The target is a beta-lactamase from Campylobacter: MRAVSRGEWANAVQYFTAACYNYNDNEAGSCKELGVIYEYGKGGAGPQRVKKNDALSKQAYAQCCKKSGGLMRECCKKVGK

The starting nanobody, numbered sequentially along its chain: QVQLQESGGGLVQAGGSLRLSCATSTHLSSIEKAAWFRQAPGKEREFVAVLTISDGRTDYANSVKNRFTISRDNAKNTVYLQMNSLKPEDTAVYYCAALGRGRYGGYFYESLNWGQGTQVTVSS

Co-folded model of the target and the binder:
């Protein structure tokens, strides 16, 4: 949490987006983190701000649920599964 | 990022036994949960078994309960699936999965990784 807490939210979104939607990478946790960032928005009014975006949040949680094979229950719950 | 390699699949007669192995690239202590899933032709990937590494707790799909056992060997960084009393409906590609820790800078998050799968075929 420390690096992201220091206001590097836009950089974190770029990283997690690349990891979450990399079809050669079966890692689902990046999708969960991306979903959380878009669900709440992060970074206030600063240069690393990420605005809340419910559509991108649900898309990320759906990918999380799919990539995790249902093991990440919090992701699946976010999309009604 | 943890890498997983399954082995031990093959052809076996109904009623037989088989042990699958899942070698991990890291110490098992860095993994929160290890699991086995399977996918039969024309079906979705389904849960088989899960092991919580820290406390040894296990859980199983009803269809395999009392026939399959998930276990680990910490010295070999390997997770196992012992499959007994095999049935033709157990025929599938079996996948190992690991829920552990990913890292981005100083930020830790839950990561989930899969192996490539190993084929198990149970003949009648």
């Amino acid at each position: 949490m420390r690096a992201v807490s220091r206001g590097e939210w836009a950089n974190a979104v770029q990283y997690f987006t690349a990891a979450c939607y990399n079809y050669n990478d079966n890692e689902a946790g990046s999708c969960k983190e991306l979903g959380v960032i878009y669900e709440y928005g992060k970074g206030g009014a600063g240069p690393q701000r990420v605005k809340k975006n419910d559509a991108l949040s649900k898309q990320a949680y759906a990918q999380c649920c799919k990539k995790s094979g249902g093991l990440m229950r919090e992701c699946c719950k976010k999309v009604g599964k | 990022q943890v890498q997983l390699q399954e082995s031990g699949g093959g052809l076996v007669q109904a009623g037989g036994s088989l042990r699958l192995s899942c070698a991990t690239s890291t110490h098992l202590s860095s993994i929160e949960k290890a699991a086995w899933f399977r996918q039969a032709p024309g079906k979705e990937r389904e849960f088989v078994a899960v092991l919580t590494i820290s406390d040894g707790r296990t859980d199983y799909a009803n269809s395999v309960k009392n026939r399959f056992t998930i276990s680990r060997d910490n010295a070999k960084n390997t997770v196992y699936l012992q499959m007994n009393s095999l049935k033709p409906e157990d025929t599938a590609v079996y996948y190992c999965a690991a829920l552990g820790r990913g890292r981005y800078g100083g930020y830790f998050y839950e990561s989930l990784n899969w192996g490539q799968g190993t084929q198990v075929t149970v003949s009648s």

All structures and outcomes described here are computed predictions for the binding interface, not measurements.

Round 1 tries S111T in the binder's CDR3 loop and gives essentially no change in predicted affinity. Threonine keeps the hydroxyl and adds a methyl group, but neither version can be placed reliably on the target, so there are no contacts to compare. The starting design remains the incumbent.

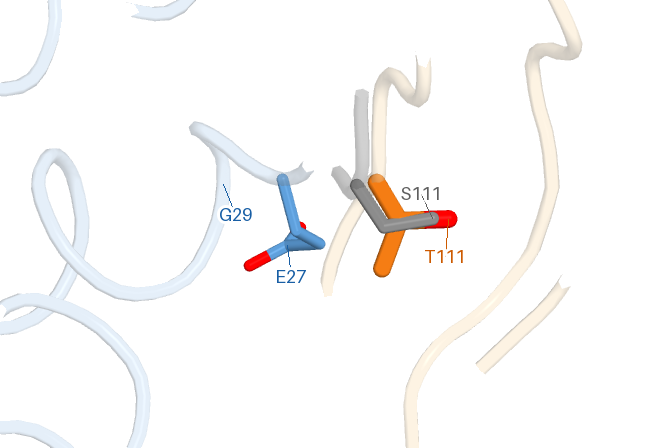
S111T beside target Glu27 and Gly29, with the old side chain in gray, the new one in orange and target residues in blue. Only one of the repeated predictions is pictured each time, with dashes for its possible hydrogen bonds; the text follows the consensus of the predictions, so the two can differ.

In round 2, R103V+Y109F is predicted to bind about as well as the incumbent. The pair removes a positive charge and a ring hydroxyl from CDR3. The binding mode remains uncertain with this more hydrophobic loop, and neither substitution is kept.

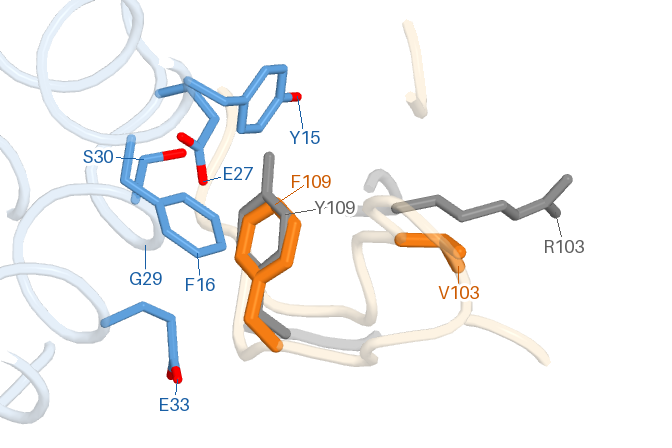
R103V+Y109F with target Tyr15, Phe16, Glu27, Gly29, Ser30 and Glu33.

With Y104H+G106L in place in round 3, modelled binding is weaker than for the incumbent. One CDR3 ring becomes smaller, while a flexible glycine gives way to a bulky leucine. Without a dependable pose on either side, the loss cannot be traced to one of them, and both are dropped.

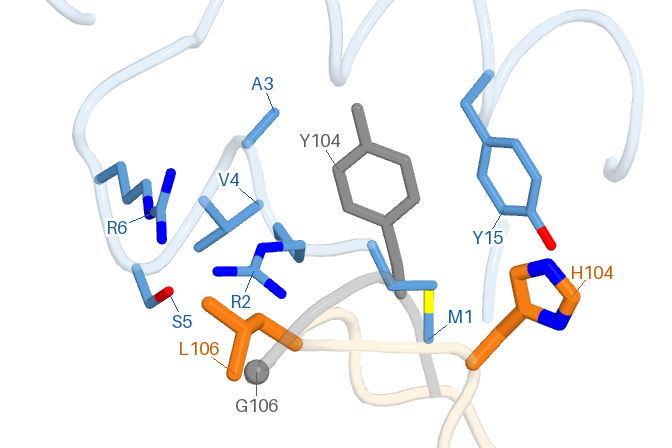
Y104H+G106L with target Met1 through Arg6 and Tyr15.

Judged against the incumbent, F108Y in round 4 makes no appreciable difference to predicted binding. It adds a hydroxyl to a CDR3 ring, but the complex is too uncertain to show whether that group finds a partner. The binder keeps Phe108.

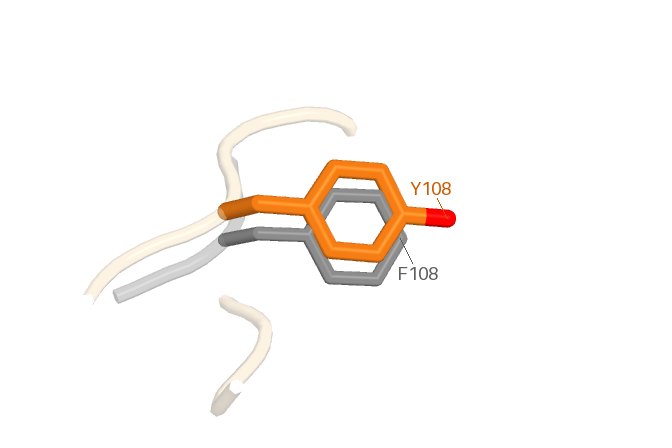
F108Y, with no target residue near enough to be drawn.

The Y107V variant of round 5 is one to drop, with worse predicted binding. Valine offers less surface than the CDR3 tyrosine and cannot hydrogen bond through its side chain. Either difference could matter, but neither design settles into a position that would show how.

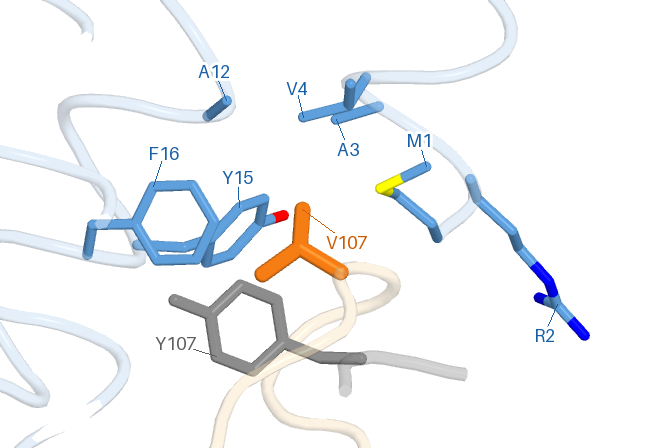
Y107V, with the old binder laid onto the new pose, near target Met1 through Val4, Ala12, Tyr15 and Phe16.

Round 6 tests A97W+L112W, which brings a loss in computed affinity. Two large indole rings, one toward each end of CDR3, may be hard to accommodate, although there are no trustworthy contacts to support that reading. The starting design stays.

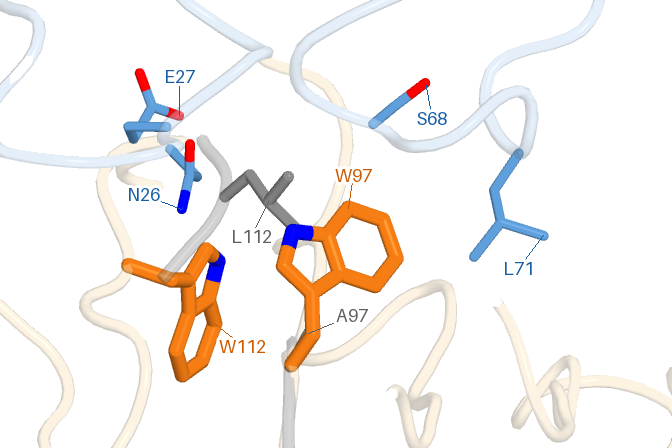
A97W+L112W, with the old binder laid onto the new pose, near target Asn26, Glu27, Ser68 and Leu71.

As a variant of the incumbent, T52E+L112V in round 7 is a stronger predicted binder. The previously uncertain complex now has a defined pose. Binder Val112 in CDR3 rests against target Ser68, Leu71 and Met72, and its backbone hydrogen bonds to the backbone of target Ala28. Binder Glu52 in CDR2 makes no consistent contact.

A compact, branched hydrocarbon plausibly suits the nonpolar surface of leucine and methionine while letting the two backbones approach. The substitutions arrive together, however, so the gain belongs to the pair, and both are carried forward.

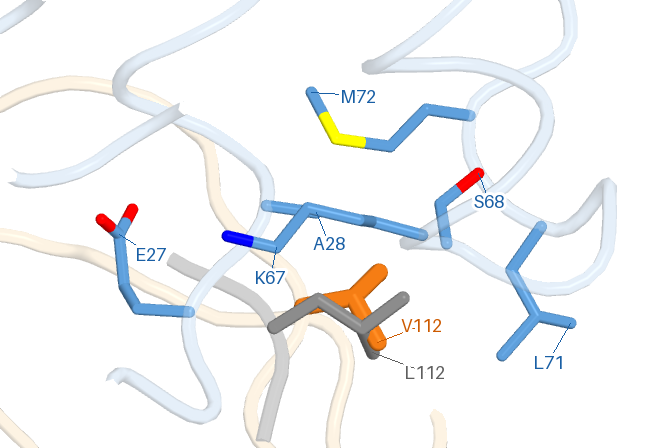
L112V with target Glu27, Ala28, Lys67, Ser68, Leu71 and Met72.

With G102R added in round 8, predicted binding is stronger than for the incumbent. The CDR3 glycine has no lasting contact with the target, whereas Arg102 lies against target Glu27 and forms a salt bridge with it. Elsewhere, binder Tyr104 leaves target Ala3 and Ala12, and binder Ser111 stops packing against Glu27. The new contact may contribute, but the benefit could also come from replacing a very flexible residue and so restraining the loop. Arg102 joins the incumbent.

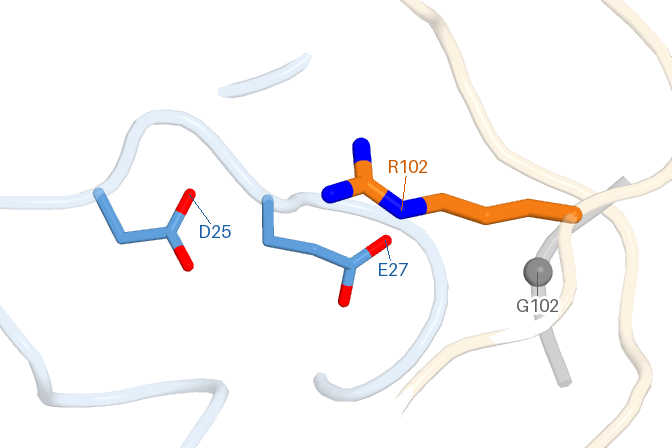
G102R with target Asp25 and Glu27.

Set against that incumbent, Y104N in round 9 leaves modelled binding about the same. Binder Tyr104 packs against target Tyr15, and the smaller asparagine hydrogen bonds to the same residue. One kind of contact appears to make up for the other, which suggests that a ring is not essential here. Tyr104 is retained.

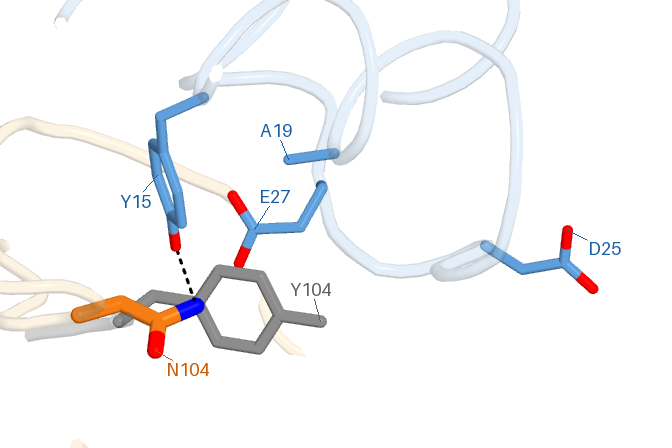
Y104N with target Tyr15, Ala19, Asp25 and Glu27.

The Y107F+V112S variant of round 10 is discarded, as it is predicted to bind far worse. In the incumbent, binder Tyr107 lies against target Ala3, Ala12, Tyr15 and Phe16, while binder Val112 covers target Ser68, Leu71 and Met72. The variant no longer docks in a reliable way. A small, polar serine is probably a poor match for the leucine and methionine, but the tyrosine hydroxyl disappears at the same time and the two effects cannot be separated.

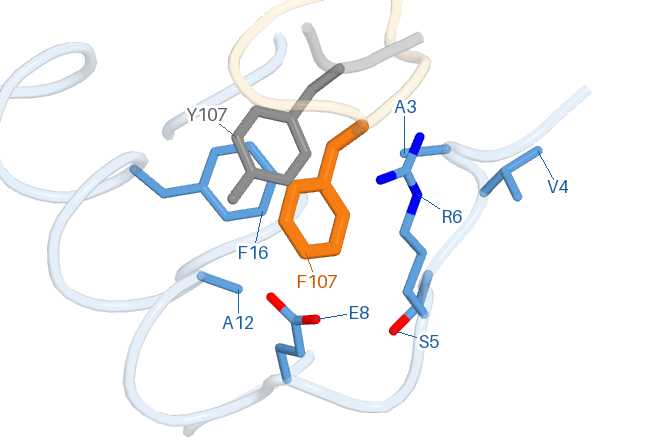
Y107F with target Ala3 through Arg6, Glu8, Ala12 and Phe16.

Round 11 tries I53L+V112L, and the result is a large loss in predicted affinity. Binder position 53 in CDR2 has no stable target contact with either side chain. Binder Leu112 still reaches target Ser68 but loses valine's contacts with Leu71 and Met72. The salt bridge from binder Arg102 to target Glu27 also goes, while binder Tyr104 and Tyr107 pick up packing against target Ala12 and Arg2, respectively.

Leucine is hydrophobic too, so the lost packing suggests that length and branching matter at position 112. An indirect effect of I53L remains possible, and neither substitution is kept.

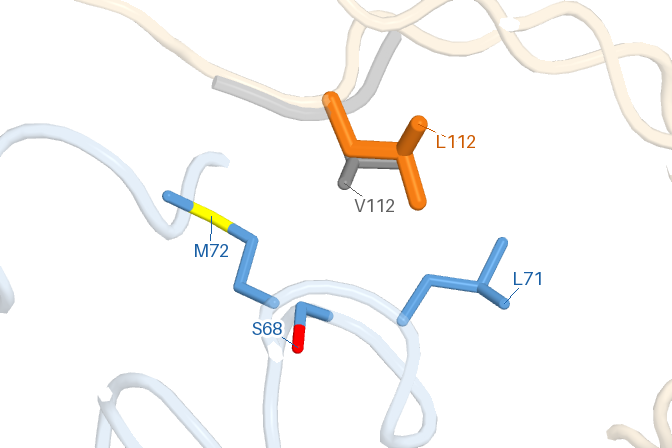
V112L with target Ser68, Leu71 and Met72.

In round 12, S111N is predicted to be a far stronger binder than the incumbent. Binder Ser111 hydrogen bonds to target Glu27 and to the backbone of Gly29. Asn111 instead bonds to the target backbone at Asn26, Ala28 and Gly29, and sits against Gly29. Its amide reaches further than a hydroxyl and has separate donor and acceptor groups, which probably suits the main chain where this target loop enters a helix.

The binder's framework gains contacts as well. Its Arg45 forms a salt bridge with target Asp25, and its Trp114 packs against Asp25 and makes a backbone hydrogen bond to target Asn26. Binder Tyr109 loses its packing against target Glu27. The single substitution thus seems to improve the seating of a wider surface, and it is carried forward.

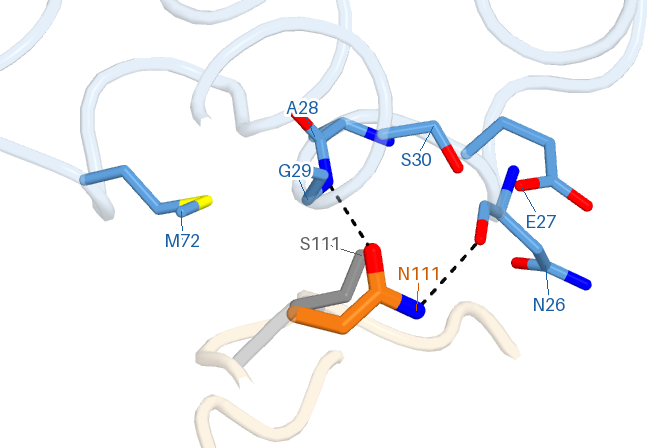
S111N with target Asn26 through Ser30 and Met72.

With Y107P+V112D in place in round 13, computed binding is far weaker than for the incumbent. In the incumbent's current pose, binder Tyr107 packs against target Val4 and Glu33 and hydrogen bonds to Glu33, and binder Val112 still meets target Ser68, Leu71 and Met72. The variant has no credible placement. Proline removes the ring and constrains the backbone, while aspartate would bring a charge against nonpolar side chains. Either could be responsible, and both are dropped.

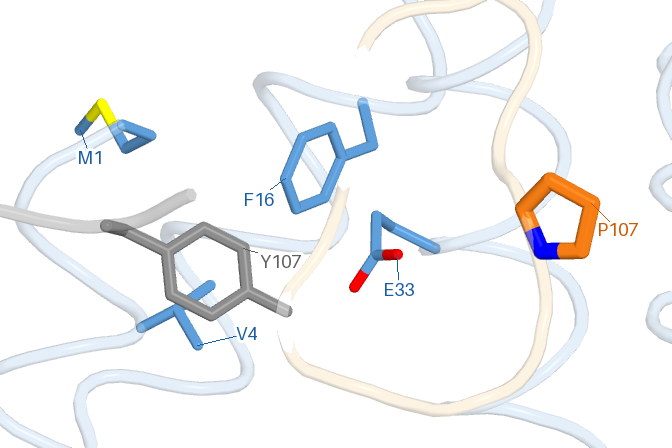
Y107P, with the variant laid onto the earlier design's pose, near target Met1, Val4, Phe16 and Glu33.

Judged against the incumbent, V112Y in round 14 greatly diminishes predicted binding. Where valine fits against target Ser68, Leu71 and Met72, tyrosine leaves the whole binding mode unresolved. Here binder position 112 changes alone, so the loss can be assigned to it. The likely reason is that the site has too little room for a large ring, consistent with the earlier hint that it prefers a compact side chain. Val112 stays.

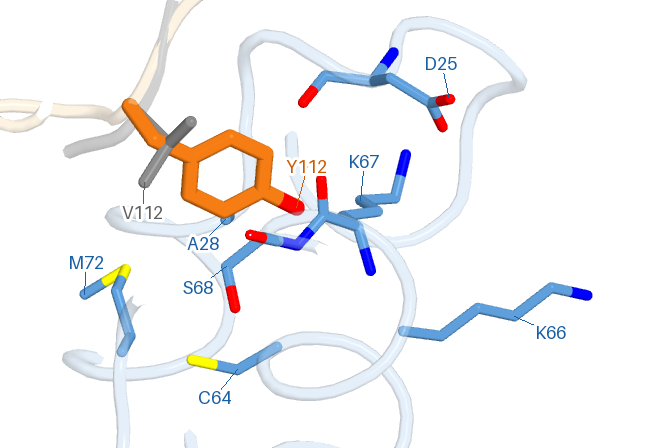
V112Y, with the variant laid onto the earlier design's pose, near target Asp25, Ala28, Cys64, Lys66, Lys67, Ser68 and Met72.

The N113F variant of round 15 shows neither gain nor loss in modelled binding. At this CDR3 position, asparagine and phenylalanine both only graze target Asn26, so the added ring seems to find little to cover. A new hydrogen bond from binder Tyr109 to target Ser30 brings no evident benefit, and the incumbent is unchanged.

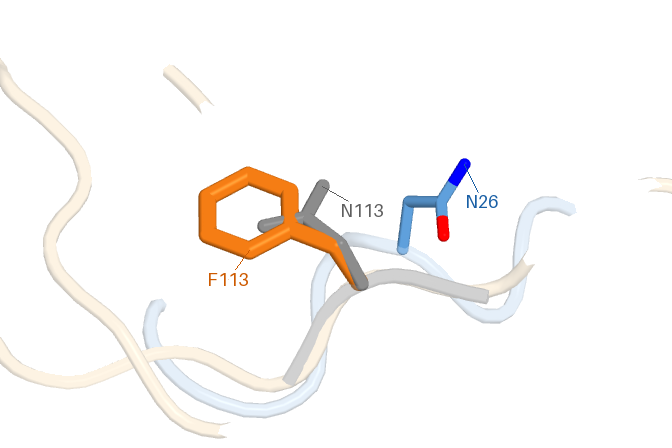
N113F with target Asn26.

Round 16 tests R102E and finds predicted affinity about the same. Binder Arg102 has a salt bridge with target Glu27 and a hydrogen bond to the backbone of target Asn26, whereas Glu102 holds no persistent contact. Binder Tyr107 gains packing against target Met1.

Since even a charge reversal is tolerated, the salt bridge looks dispensable in this design. Perhaps the round 8 gain owes more to the removal of glycine, or perhaps the contacts that come with binder Asn111 make the bridge redundant. The incumbent keeps Arg102.

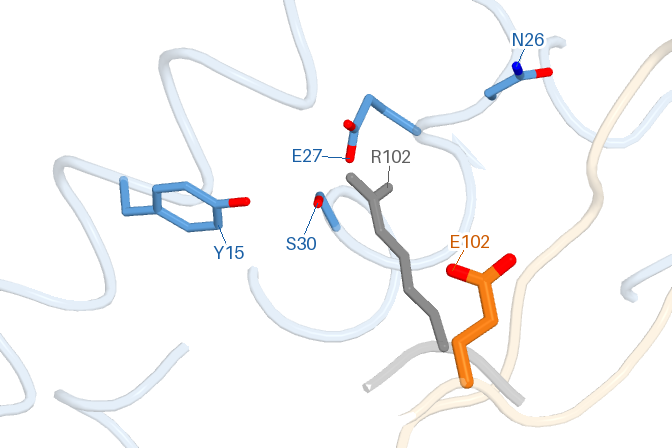
R102E with target Tyr15, Asn26, Glu27 and Ser30.

As a variant of the incumbent, G105Q in round 17 is expected to bind about equally well. The CDR3 glycine makes no regular contact, and glutamine merely brushes target Ala3 and Tyr15. The position appears to lie at the rim of the interface, where a longer side chain fits but adds little. Gly105 is retained.

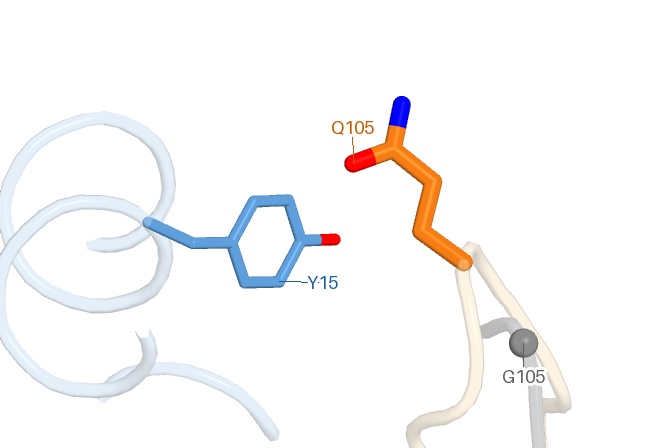
G105Q, with the old binder laid onto the new pose, near target Tyr15.

The best design overall carries T52E+G102R+S111N+L112V. It has a confidently modelled interface and is predicted to bind far better than the starting nanobody.

Its sequence: QVQLQESGGGLVQAGGSLRLSCATSTHLSSIEKAAWFRQAPGKEREFVAVLEISDGRTDYANSVKNRFTISRDNAKNTVYLQMNSLKPEDTAVYYCAALGRRRYGGYFYENVNWGQGTQVTVSS

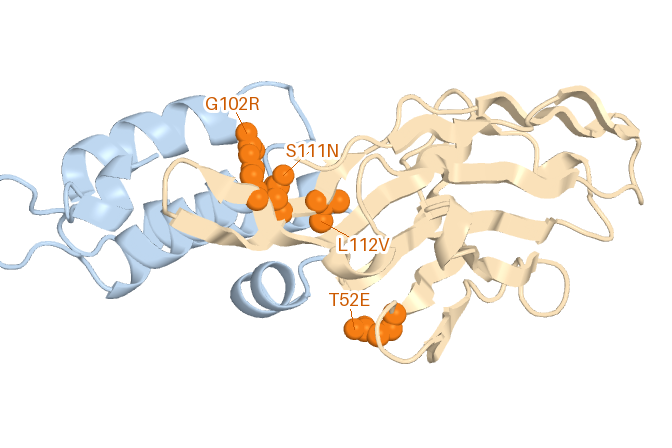
The whole final complex, with the target in pale blue, the binder in pale orange and the side chains that differ from the start as orange spheres.

The predictions favor a binder anchored by two neighboring CDR3 positions. At 111 they favor asparagine, whose amide can hydrogen bond to the target backbone at Asn26, Ala28 and Gly29. At 112 they favor the compact, nonpolar valine against target Ser68, Leu71 and Met72. Around these, binder Ala35 and Phe37 add nonpolar packing against target Leu71, binder Trp114 spans target Asp25, Ser68 and Gly69, and the rings of binder Tyr107 and Tyr109 together cover target Val4, Phe16, Gly29 and Glu33. Binder Arg45 and Glu110 pair with target Asp25 and Lys32, respectively, although no substitution tests those salt bridges.

At binder position 102 the predictions prefer arginine to glycine, yet show no need for a positive charge once Asn111 is present. The single substitutions at 104, 105 and 113 make little difference, and the contribution of Glu52 is unresolved. The clearest thing to avoid is a large ring at 112. Leucine, serine and aspartate are also suspect there, though each is introduced only alongside another substitution. The predictions likewise favor keeping tyrosine at 107, since every variant that replaces it fares worse, with only Y107V testing that position alone.